# Mutating a nanobody against a polyhydroxyalkanoic acid system protein

The target is a polyhydroxyalkanoic acid system protein from Cellvibrionaceae.

Target sequence: MKEVRVRRQHQLGQQACLEIADKITDGLINRIGGSKSVDGNTIHYKHISGSKGELVATDSALEINVKLGLLVRSLGKTIEQEINEACDKHLG

Starting nanobody, numbered sequentially along the chain: QVQLVESGGGLVQAGGSLRLSCAASGFLAAFARMAWYRQAPGKEREWVAAINGLFGITKYADSVKGRFTISRDNAKNTVYLQMNSLKPEDTAVYYCYVQTSGDYWGQGTQVTVSA

In silico complex, binder last:
């Protein structure tokens, strides 16, 4: 699995969604490292494994796309499940 | 390939506590979803608790909420199950489960709770 794509609907609005995306990304960095940058309503995440993520906050959805580094591609289904669990916790 | 070593089981009186450990080795274990299952004699194996690898989000079966805590030591690649306020119905073989690209099970550790 080269990519993981998750889209979760919400009724929170873009600013609240962006704050949630930022919190999710900070939690990830705290546990496994990496770095982020914020560009408008998009958060970019990079990990030393070569994996890169984008979290796009909109008025009605959080869109998460991850391109998996070569060494972690076998974990694609697990990563997708864990991203969905983070969305369940933070978006309800 | 993932290898799992469980420990910490034993005999304890009702109301007591035990802490189970599961050390995982192998490539990618650090990012794996980990869980505990248990099986009492004559019953099917049932899920107890889980912790995801990326975000540390925990989930518990209703029967153990408030009494059991799952946690993870990232440096040791080890998951723990702290079991408090133990009841005789918690008696079972407890199995560590690790989900990566496949499913991996430990050999199990016996927990016996006497009245």
């Amino acid at each position: 699995m080269k990519e993981v794509r998750v889209r979760r609907q919400h009724q929170l609005g873009q600013q609240a969604c962006l704050e949630i995306a930022d919190k999710i990304t900070d939690g990830l960095i705290n546990r496994i490292g990496g770095s982020k940058s914020v560009d408008g309503n998009t958060i970019h995440y990079k990990h030393i494994s070569g994996s890169k993520g984008e979290l796009v906050a909109t008025d009605s959805a959080l869109e998460i796309n991850v391109k998996l580094g070569l060494l972690v591609r076998s974990l694609g289904k697990t990563i997708e499940q864990e991203i969905n669990e983070a969305c369940d916790k933070h978006l309800g | 390939q993932v290898q799992l070593v469980e420990s910490g089981g034993g005999l304890v009186q009702a109301g007591g506590s035990l802490r189970l450990s599961c050390a995982a080795s192998g490539f990618l274990a650090a990012f794996a979803r980990m869980a505990w299952y248990r099986q009492a004699p004559g019953k099917e194996r049932e899920w107890v608790a889980a912790i995801n690898g990326l975000f540390g989000i925990t989930k518990y079966a209703d029967s153990v909420k408030g009494r059991f805590t799952i946690s993870r030591d990232n440096a040791k690649n080890t998951v723990y199950l702290q079991m408090n306020s133990l009841k005789p119905e918690d008696t079972a073989v407890y199995y560590c489960y690790v989900q990566t690209s496949g499913d991996y099970w430990g050999q199990g550790t016996q927990v016996t709770v006497s009245a």

All structures and binding outcomes here come from prediction, not from measurement.

## The CDR2 loop and the CDR3 edge

According to the structural model, Gly56Pro decreases binding relative to the starting nanobody, which serves as the reference. In CDR2, glycine only grazes target Arg31, and proline only grazes target Lys89. Farther away, binder Leu28, Thr100 and Ser101 lose contacts with target Leu75, Thr78 and Ser74, respectively, suggesting that the rigid ring shifts how this binder sits. The mutation is dropped.

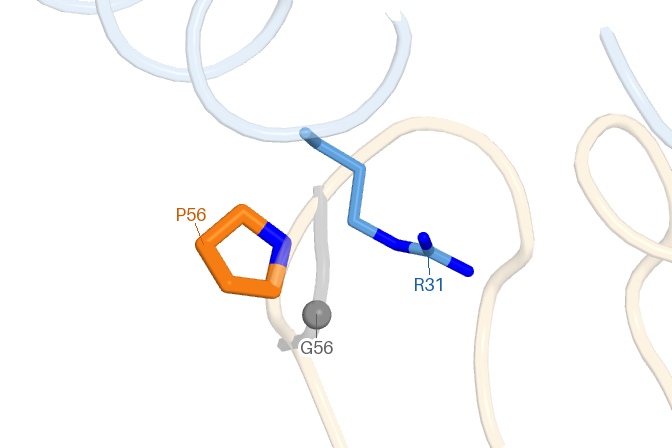
Gly56Pro near target Arg31, with the old residue in gray, the new one in orange and the target in blue. Here and below, any dashes link polar atoms that lie close in one sampled model; the text counts only contacts that most of the models share.

Leu54Ile renders the modelled binder about as sticky as the reference. Both isomers lie against target Ile79 and Glu82, but isoleucine gives up target Leu28 and a backbone hydrogen bond to target Arg31, and two CDR3 contacts lapse. A new backbone hydrogen bond between binder Phe55 and target Glu82 may compensate. Leucine stays.

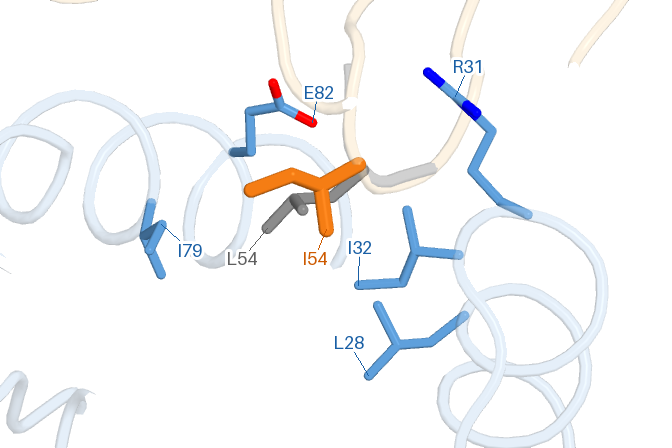
Leu54Ile among target Leu28, Arg31, Ile32, Ile79 and Glu82.

The CDR3 mutation Ser101Ala is classified as affinity-neutral in the prediction. Alanine rests on target Ser74 as serine does, so the binder's hydroxyl seems dispensable. Binder Thr100 loses touch with target Leu75 at little apparent cost, and the reference stands.

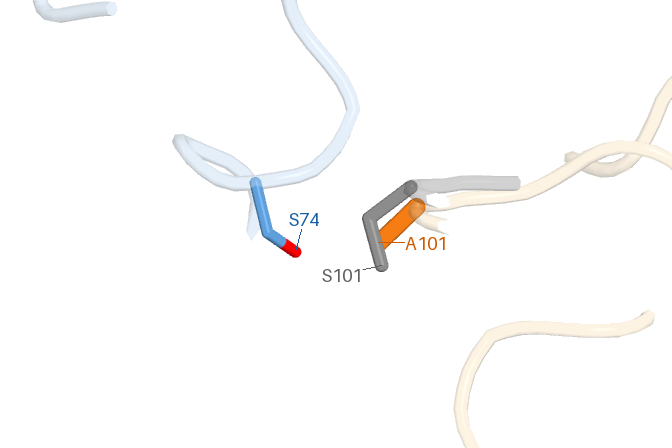
Ser101Ala beside target Ser74.

## The center of CDR2

Swapping in Gly53Lys is expected to leave a far weaker binder. Gly53 makes backbone hydrogen bonds with target Arg31 and Glu82, whereas the variant cannot be placed reliably on the target. The loop probably approaches these helical residues too closely to admit a long side chain, even one whose charge complements glutamate. Glycine is kept.

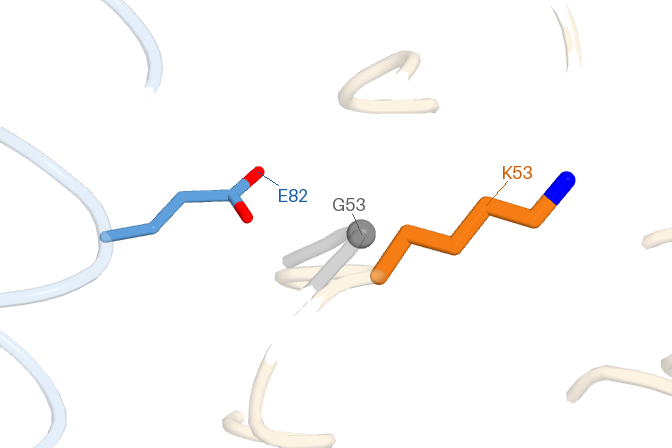
Gly53Lys beside target Glu82.

For Gly53Glu/Phe55Leu/Ser101Arg, the computed verdict is a large loss, and no dependable complex emerges. In the reference, binder Phe55 lies against target Ile24, Leu28, Glu82, Ile83 and Ala86, a mostly hydrophobic patch that leucine might fill less well. Crowding at binder position 53 or a bulky arginine beside target Ser74 could also contribute. The effects cannot be separated, and all three mutations are dropped.

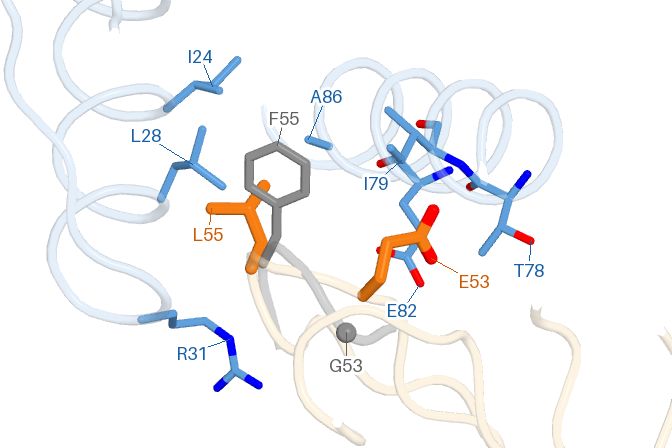
Phe55Leu and Gly53Glu laid onto the reference pose, with target Ile24, Leu28, Arg31, Glu82 and Ala86.

In terms of predicted binding, Phe27Tyr/Phe55Tyr/Gly56Gln makes the binder far inferior to the reference. The tyrosines add hydroxyls to Phe27 of CDR1, which touches target Leu71, and to Phe55 on its hydrophobic patch, while glutamine adds bulk near target Arg31. Burying a hydroxyl without a partner is one plausible cost, but with no trustworthy bound structure the cause remains open. None is retained.

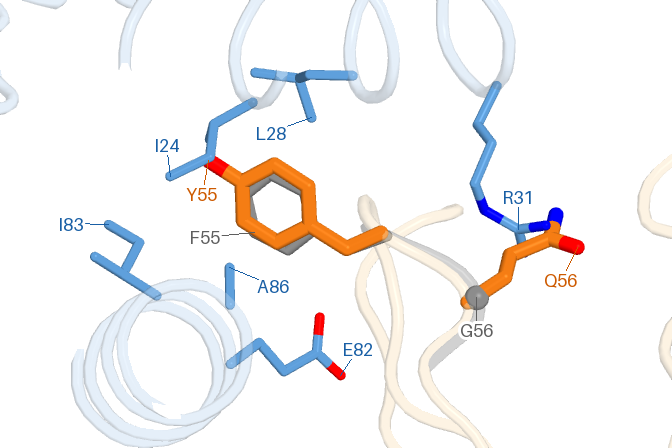
Phe55Tyr and Gly56Gln laid onto the reference pose, with target Ile24, Leu28, Arg31, Ile83 and Ala86.

The model indicates that Phe31Ser/Leu54Arg/Ile57Asn greatly decreases binding, and it settles on no clear placement. Three nonpolar binder residues turn polar at once: Phe31 against target Ile32, His47 and Leu75; Leu54 against target Leu28, Ile79 and Glu82; and Ile57 against target Glu85, Ala86 and Lys89. Lost hydrophobic packing is the likely reason, though each mutation's share is unknown. The reference is unchanged.

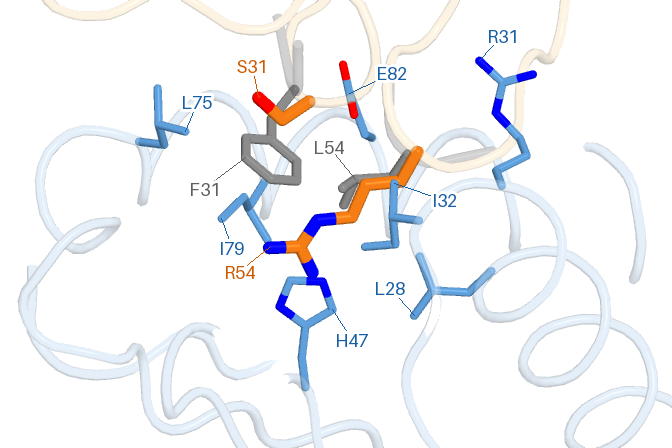
Leu54Arg and Phe31Ser laid onto the reference pose, with target Leu28, Ile32, His47, Leu75 and Ile79.

## The CDR1 and CDR3 contacts

Arg33Asn renders the binder much less sticky in the prediction. Arg33 of CDR1 shares a backbone hydrogen bond with target Glu82, and the variant has no convincing bound arrangement. A backbone bond alone does not explain so large an effect; the long, positive side chain may also complement the acidic target surface around Glu82 and Glu85. Arginine stays.

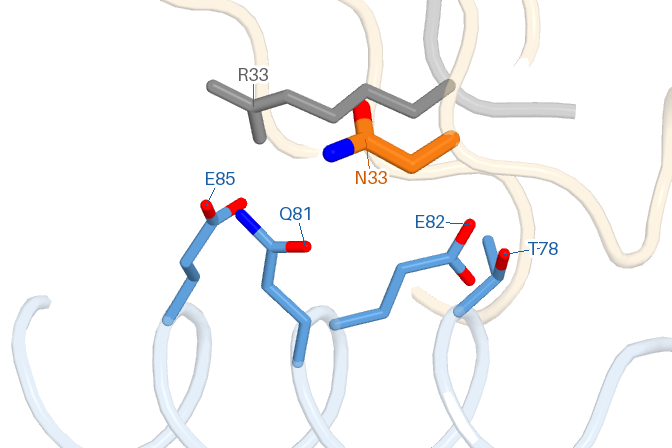
Arg33Asn near target Thr78, Gln81, Glu82 and Glu85.

The prediction classifies Leu28Asp/Ala32Gly/Gln99Arg as strongly affinity-reducing and leaves the complex ill defined. In the reference, binder Leu28 leans on target Leu75, binder Ala32 brushes target Glu82, and binder Gln99 hydrogen-bonds to target Gln81. A charge against leucine, a looser CDR1 or a disrupted hydrogen bond could each be responsible. The variant is set aside.

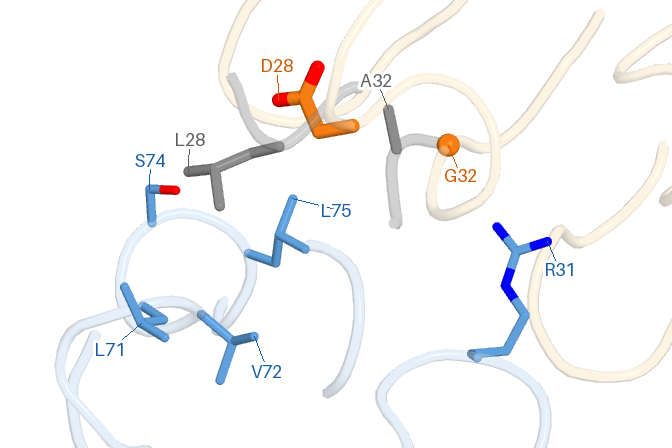
Leu28Asp and Ala32Gly with target Arg31, Leu71, Val72, Ser74 and Leu75.

Introducing Gln99Asp alone is expected to give a much weaker binder, with no reliable position on the target. Aspartate is shorter than glutamine and lacks its amide donor, so it may fail to bond with target Gln81. It also brings negative charge toward an acidic helix. CDR3 keeps its glutamine.

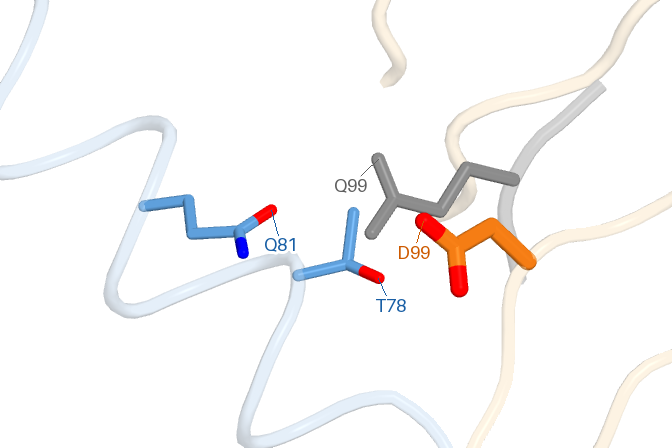
Gln99Asp near target Thr78 and Gln81.

For Phe27Asp, the computed verdict is a gain. The ring's contact with target Leu71 disappears, aspartate finds no steady partner, and binder Thr100 leaves target Leu75. However, binder Arg33 gains a salt bridge with target Glu82, so the benefit may be indirect, arising as CDR1 resettles. This variant becomes the reference.

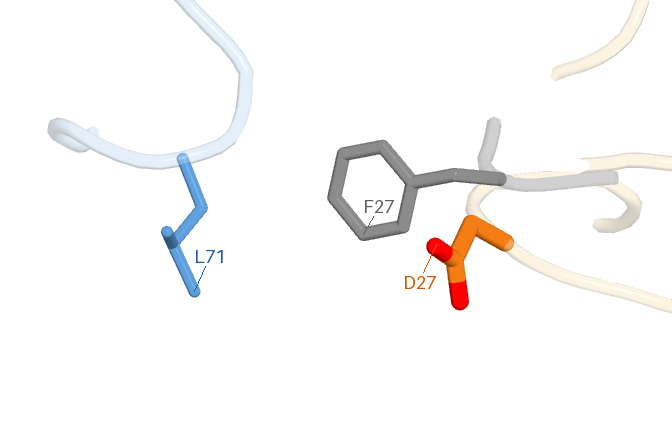
Phe27Asp near target Leu71.

## CDR2 and the rim of the site

Asn52Arg/Gly53Glu/Gly56Ser presumably makes the binder far inferior to the new reference, judging by modelled binding. Binder Asn52 normally lies against target Glu82 and hydrogen-bonds to target Glu85, but the variant yields no credible complex. Crowding at binder position 53 would fit the earlier results, although the arginine, or the serine near target Arg31, may contribute. None is carried forward.

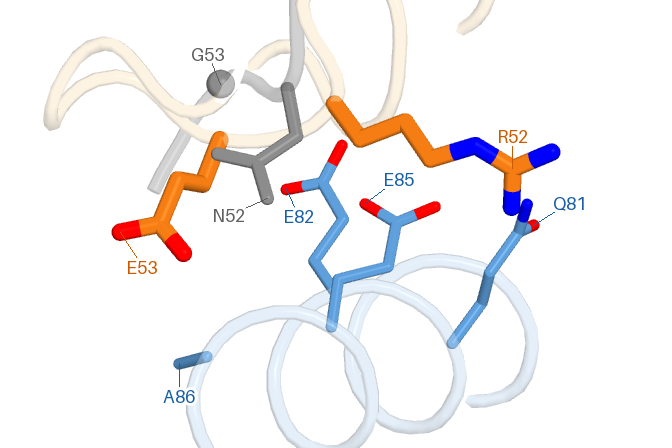
Asn52Arg and Gly53Glu laid onto the reference pose, with target Gln81, Glu82, Glu85 and Ala86.

According to the model, Ser101Glu leaves binding essentially unaffected. Glutamate maintains the contact with target Ser74, as alanine did, suggesting some tolerance at this CDR3 position. The salt bridge from binder Arg33 to target Glu82 vanishes without a clear penalty, which cautions against crediting it alone for the Phe27Asp gain. The reference keeps serine.

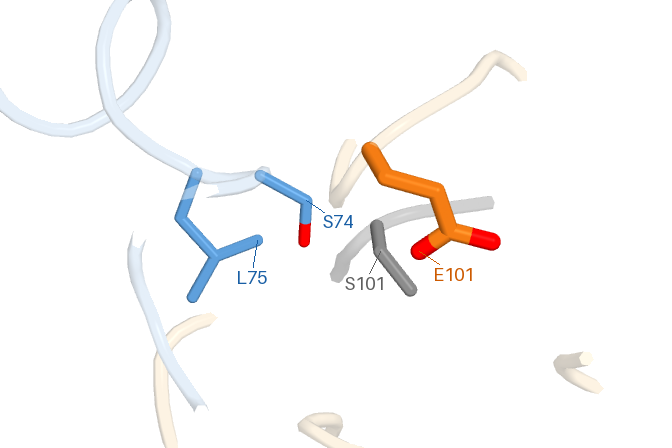
Ser101Glu beside target Ser74 and Leu75.

Ile57Met renders the modelled binder less sticky. In the current reference, isoleucine touches target Ala86 and Lys89; methionine keeps Lys89 but trades Ala86 for Glu85. Binder Phe55 gains a backbone hydrogen bond to target Glu82, while binder Arg33 loses its salt bridge there. A compact, branched side chain may fit this helix surface better than a flexible one, and isoleucine stays.

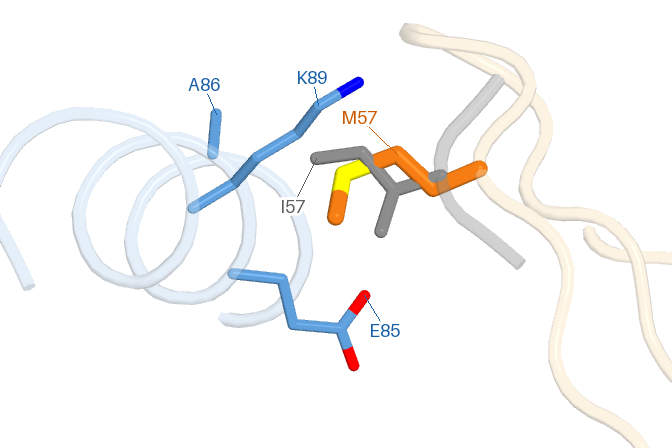
Ile57Met against target Glu85, Ala86 and Lys89.

Phe55Asp is predicted to fall in the strongly affinity-reducing class, with no well-defined binding mode. This variant isolates binder position 55, previously changed only in combinations. It probably uncovers target Ile24, Leu28, Ile83 and Ala86 while placing a carboxylate near target Glu82, an unfavorable pairing of lost packing and repulsion. Phenylalanine is retained.

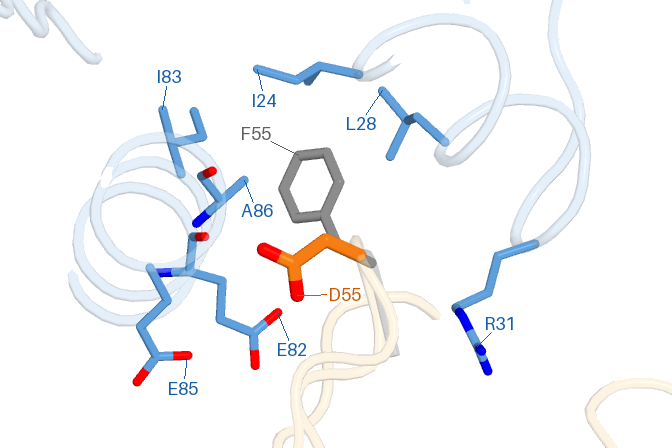
Phe55Asp laid onto the reference pose, with target Ile24, Leu28, Glu82, Ile83 and Ala86.

Swapping in Gly56Pro, now alongside Asp27, is expected to leave a stronger binder. Where glycine only skims target Arg31, proline rests on target Gly27 and makes a backbone hydrogen bond with target Lys89. Binder Asn52 gains a backbone hydrogen bond to target Arg31, and binder Leu54 exchanges target Leu28 for Ile32. The same mutation was unfavorable in the starting design, which differs only at position 27, so CDR1 apparently influences whether a stiffened CDR2 can seat well. This variant becomes the reference.

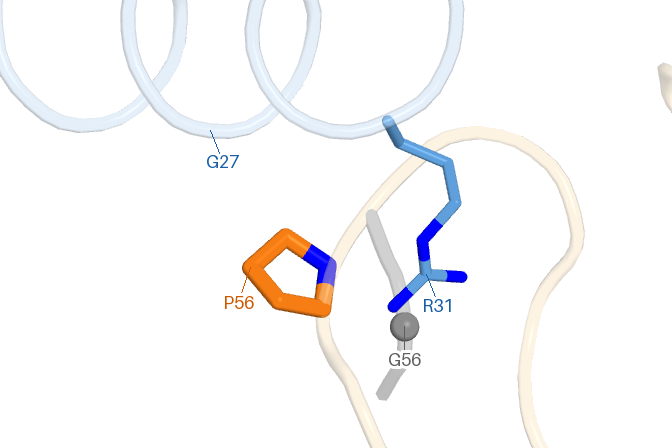
Gly56Pro near target Gly27 and Arg31.

For Ala29Val/Leu54Ile/Ser101Asp, the predicted verdict is a gain. Binder Ile54 keeps leucine's contacts and adds target Leu28, while binder Asp101 adds a hydrogen bond to its contact with target Ser74. Position 29 of CDR1 has no lasting target contact before or after. Binder Gly53 gains a backbone hydrogen bond to target Arg31 as Pro56 loses its own to target Lys89. No single mutation can take the credit, particularly since Leu54Ile alone was neutral in the starting design. All three enter the reference.

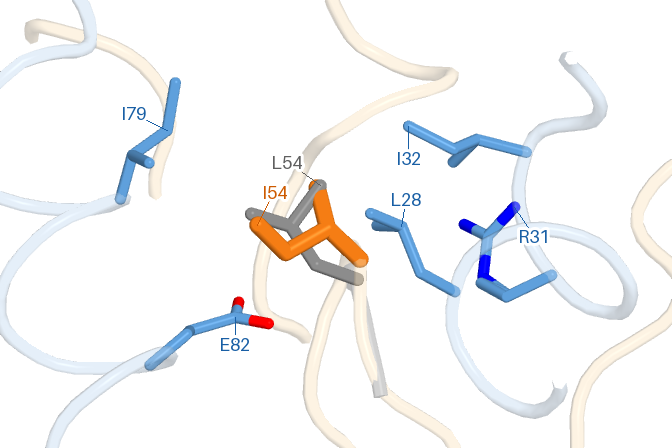
Leu54Ile among target Leu28, Arg31, Ile32, Ile79 and Glu82.

In terms of computed binding, Gly53Leu/Ile54Gly/Asp101Pro makes the binder far inferior to the reference, and its placement becomes uncertain. The variant adds bulk where CDR2 approaches target Arg31 and Glu82, removes the side chain covering target Leu28, Ile32 and Ile79, and replaces the hydrogen-bond partner of target Ser74. Any of these could be costly, and none is kept.

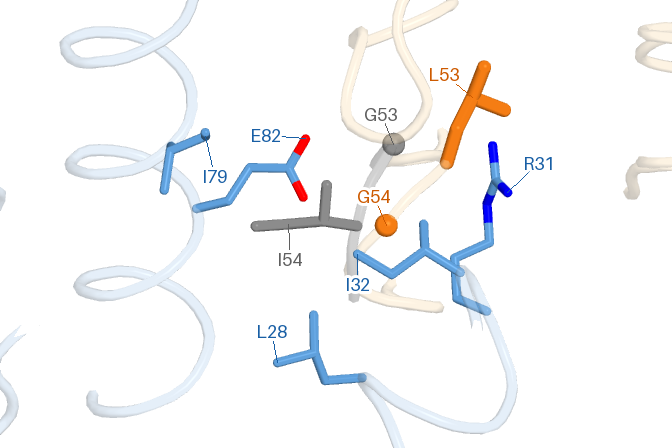
Ile54Gly and Gly53Leu laid onto the reference pose, with target Leu28, Arg31, Ile32, Ile79 and Glu82.

## The interface as a whole

The best design carries Phe27Asp/Ala29Val/Leu54Ile/Gly56Pro/Ser101Asp. It is predicted to bind far better than the starting nanobody, and its interface is modelled with confidence.

Final sequence: QVQLVESGGGLVQAGGSLRLSCAASGDLVAFARMAWYRQAPGKEREWVAAINGIFPITKYADSVKGRFTISRDNAKNTVYLQMNSLKPEDTAVYYCYVQTDGDYWGQGTQVTVSA

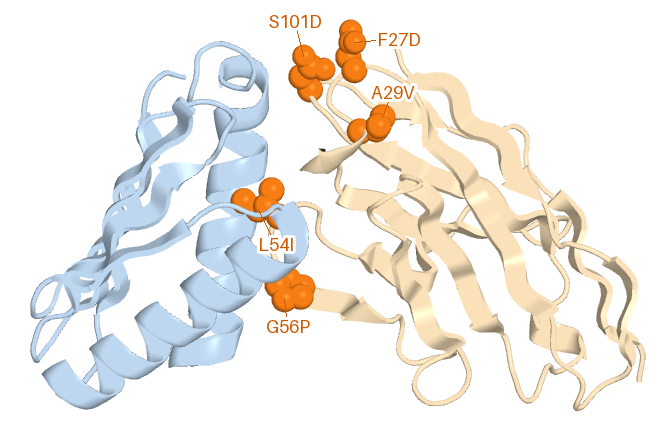
The final complex, with the target in pale blue, the binder in pale orange and the side chains that differ from the start as orange spheres.

The predictions favor a hydrophobic CDR2 pressed closely against the target's helices. Binder Phe55 covers target Ile24, Leu28, Ile83 and Ala86, and isoleucine or leucine at binder position 54 meets target Ile79 and its neighbors. Binder Gly53 appears to permit the close approach, while branched Ile57 is preferred to methionine beside target Ala86 and Lys89. In CDR1, binder Leu28 and Phe31 extend the nonpolar contact to target Leu75, though neither is tested alone.

Around this core, the models favor polar partners. Binder Arg33 and Lys59 form salt bridges with target Glu85, which also takes a hydrogen bond from binder Asn52. Binder Asp101 bonds to target Ser74, and framework Asn74 to target Arg31. Aspartate is favored over phenylalanine at binder position 27, and proline at 56 helps only in the background that carries that aspartate.

The predictions argue against aspartate at binder positions 55 and 99, against trading Arg33 for asparagine, and against making several hydrophobic contacts polar at once. They also favor leaving binder Gly53 alone, since every variant that replaces it is predicted to bind far worse.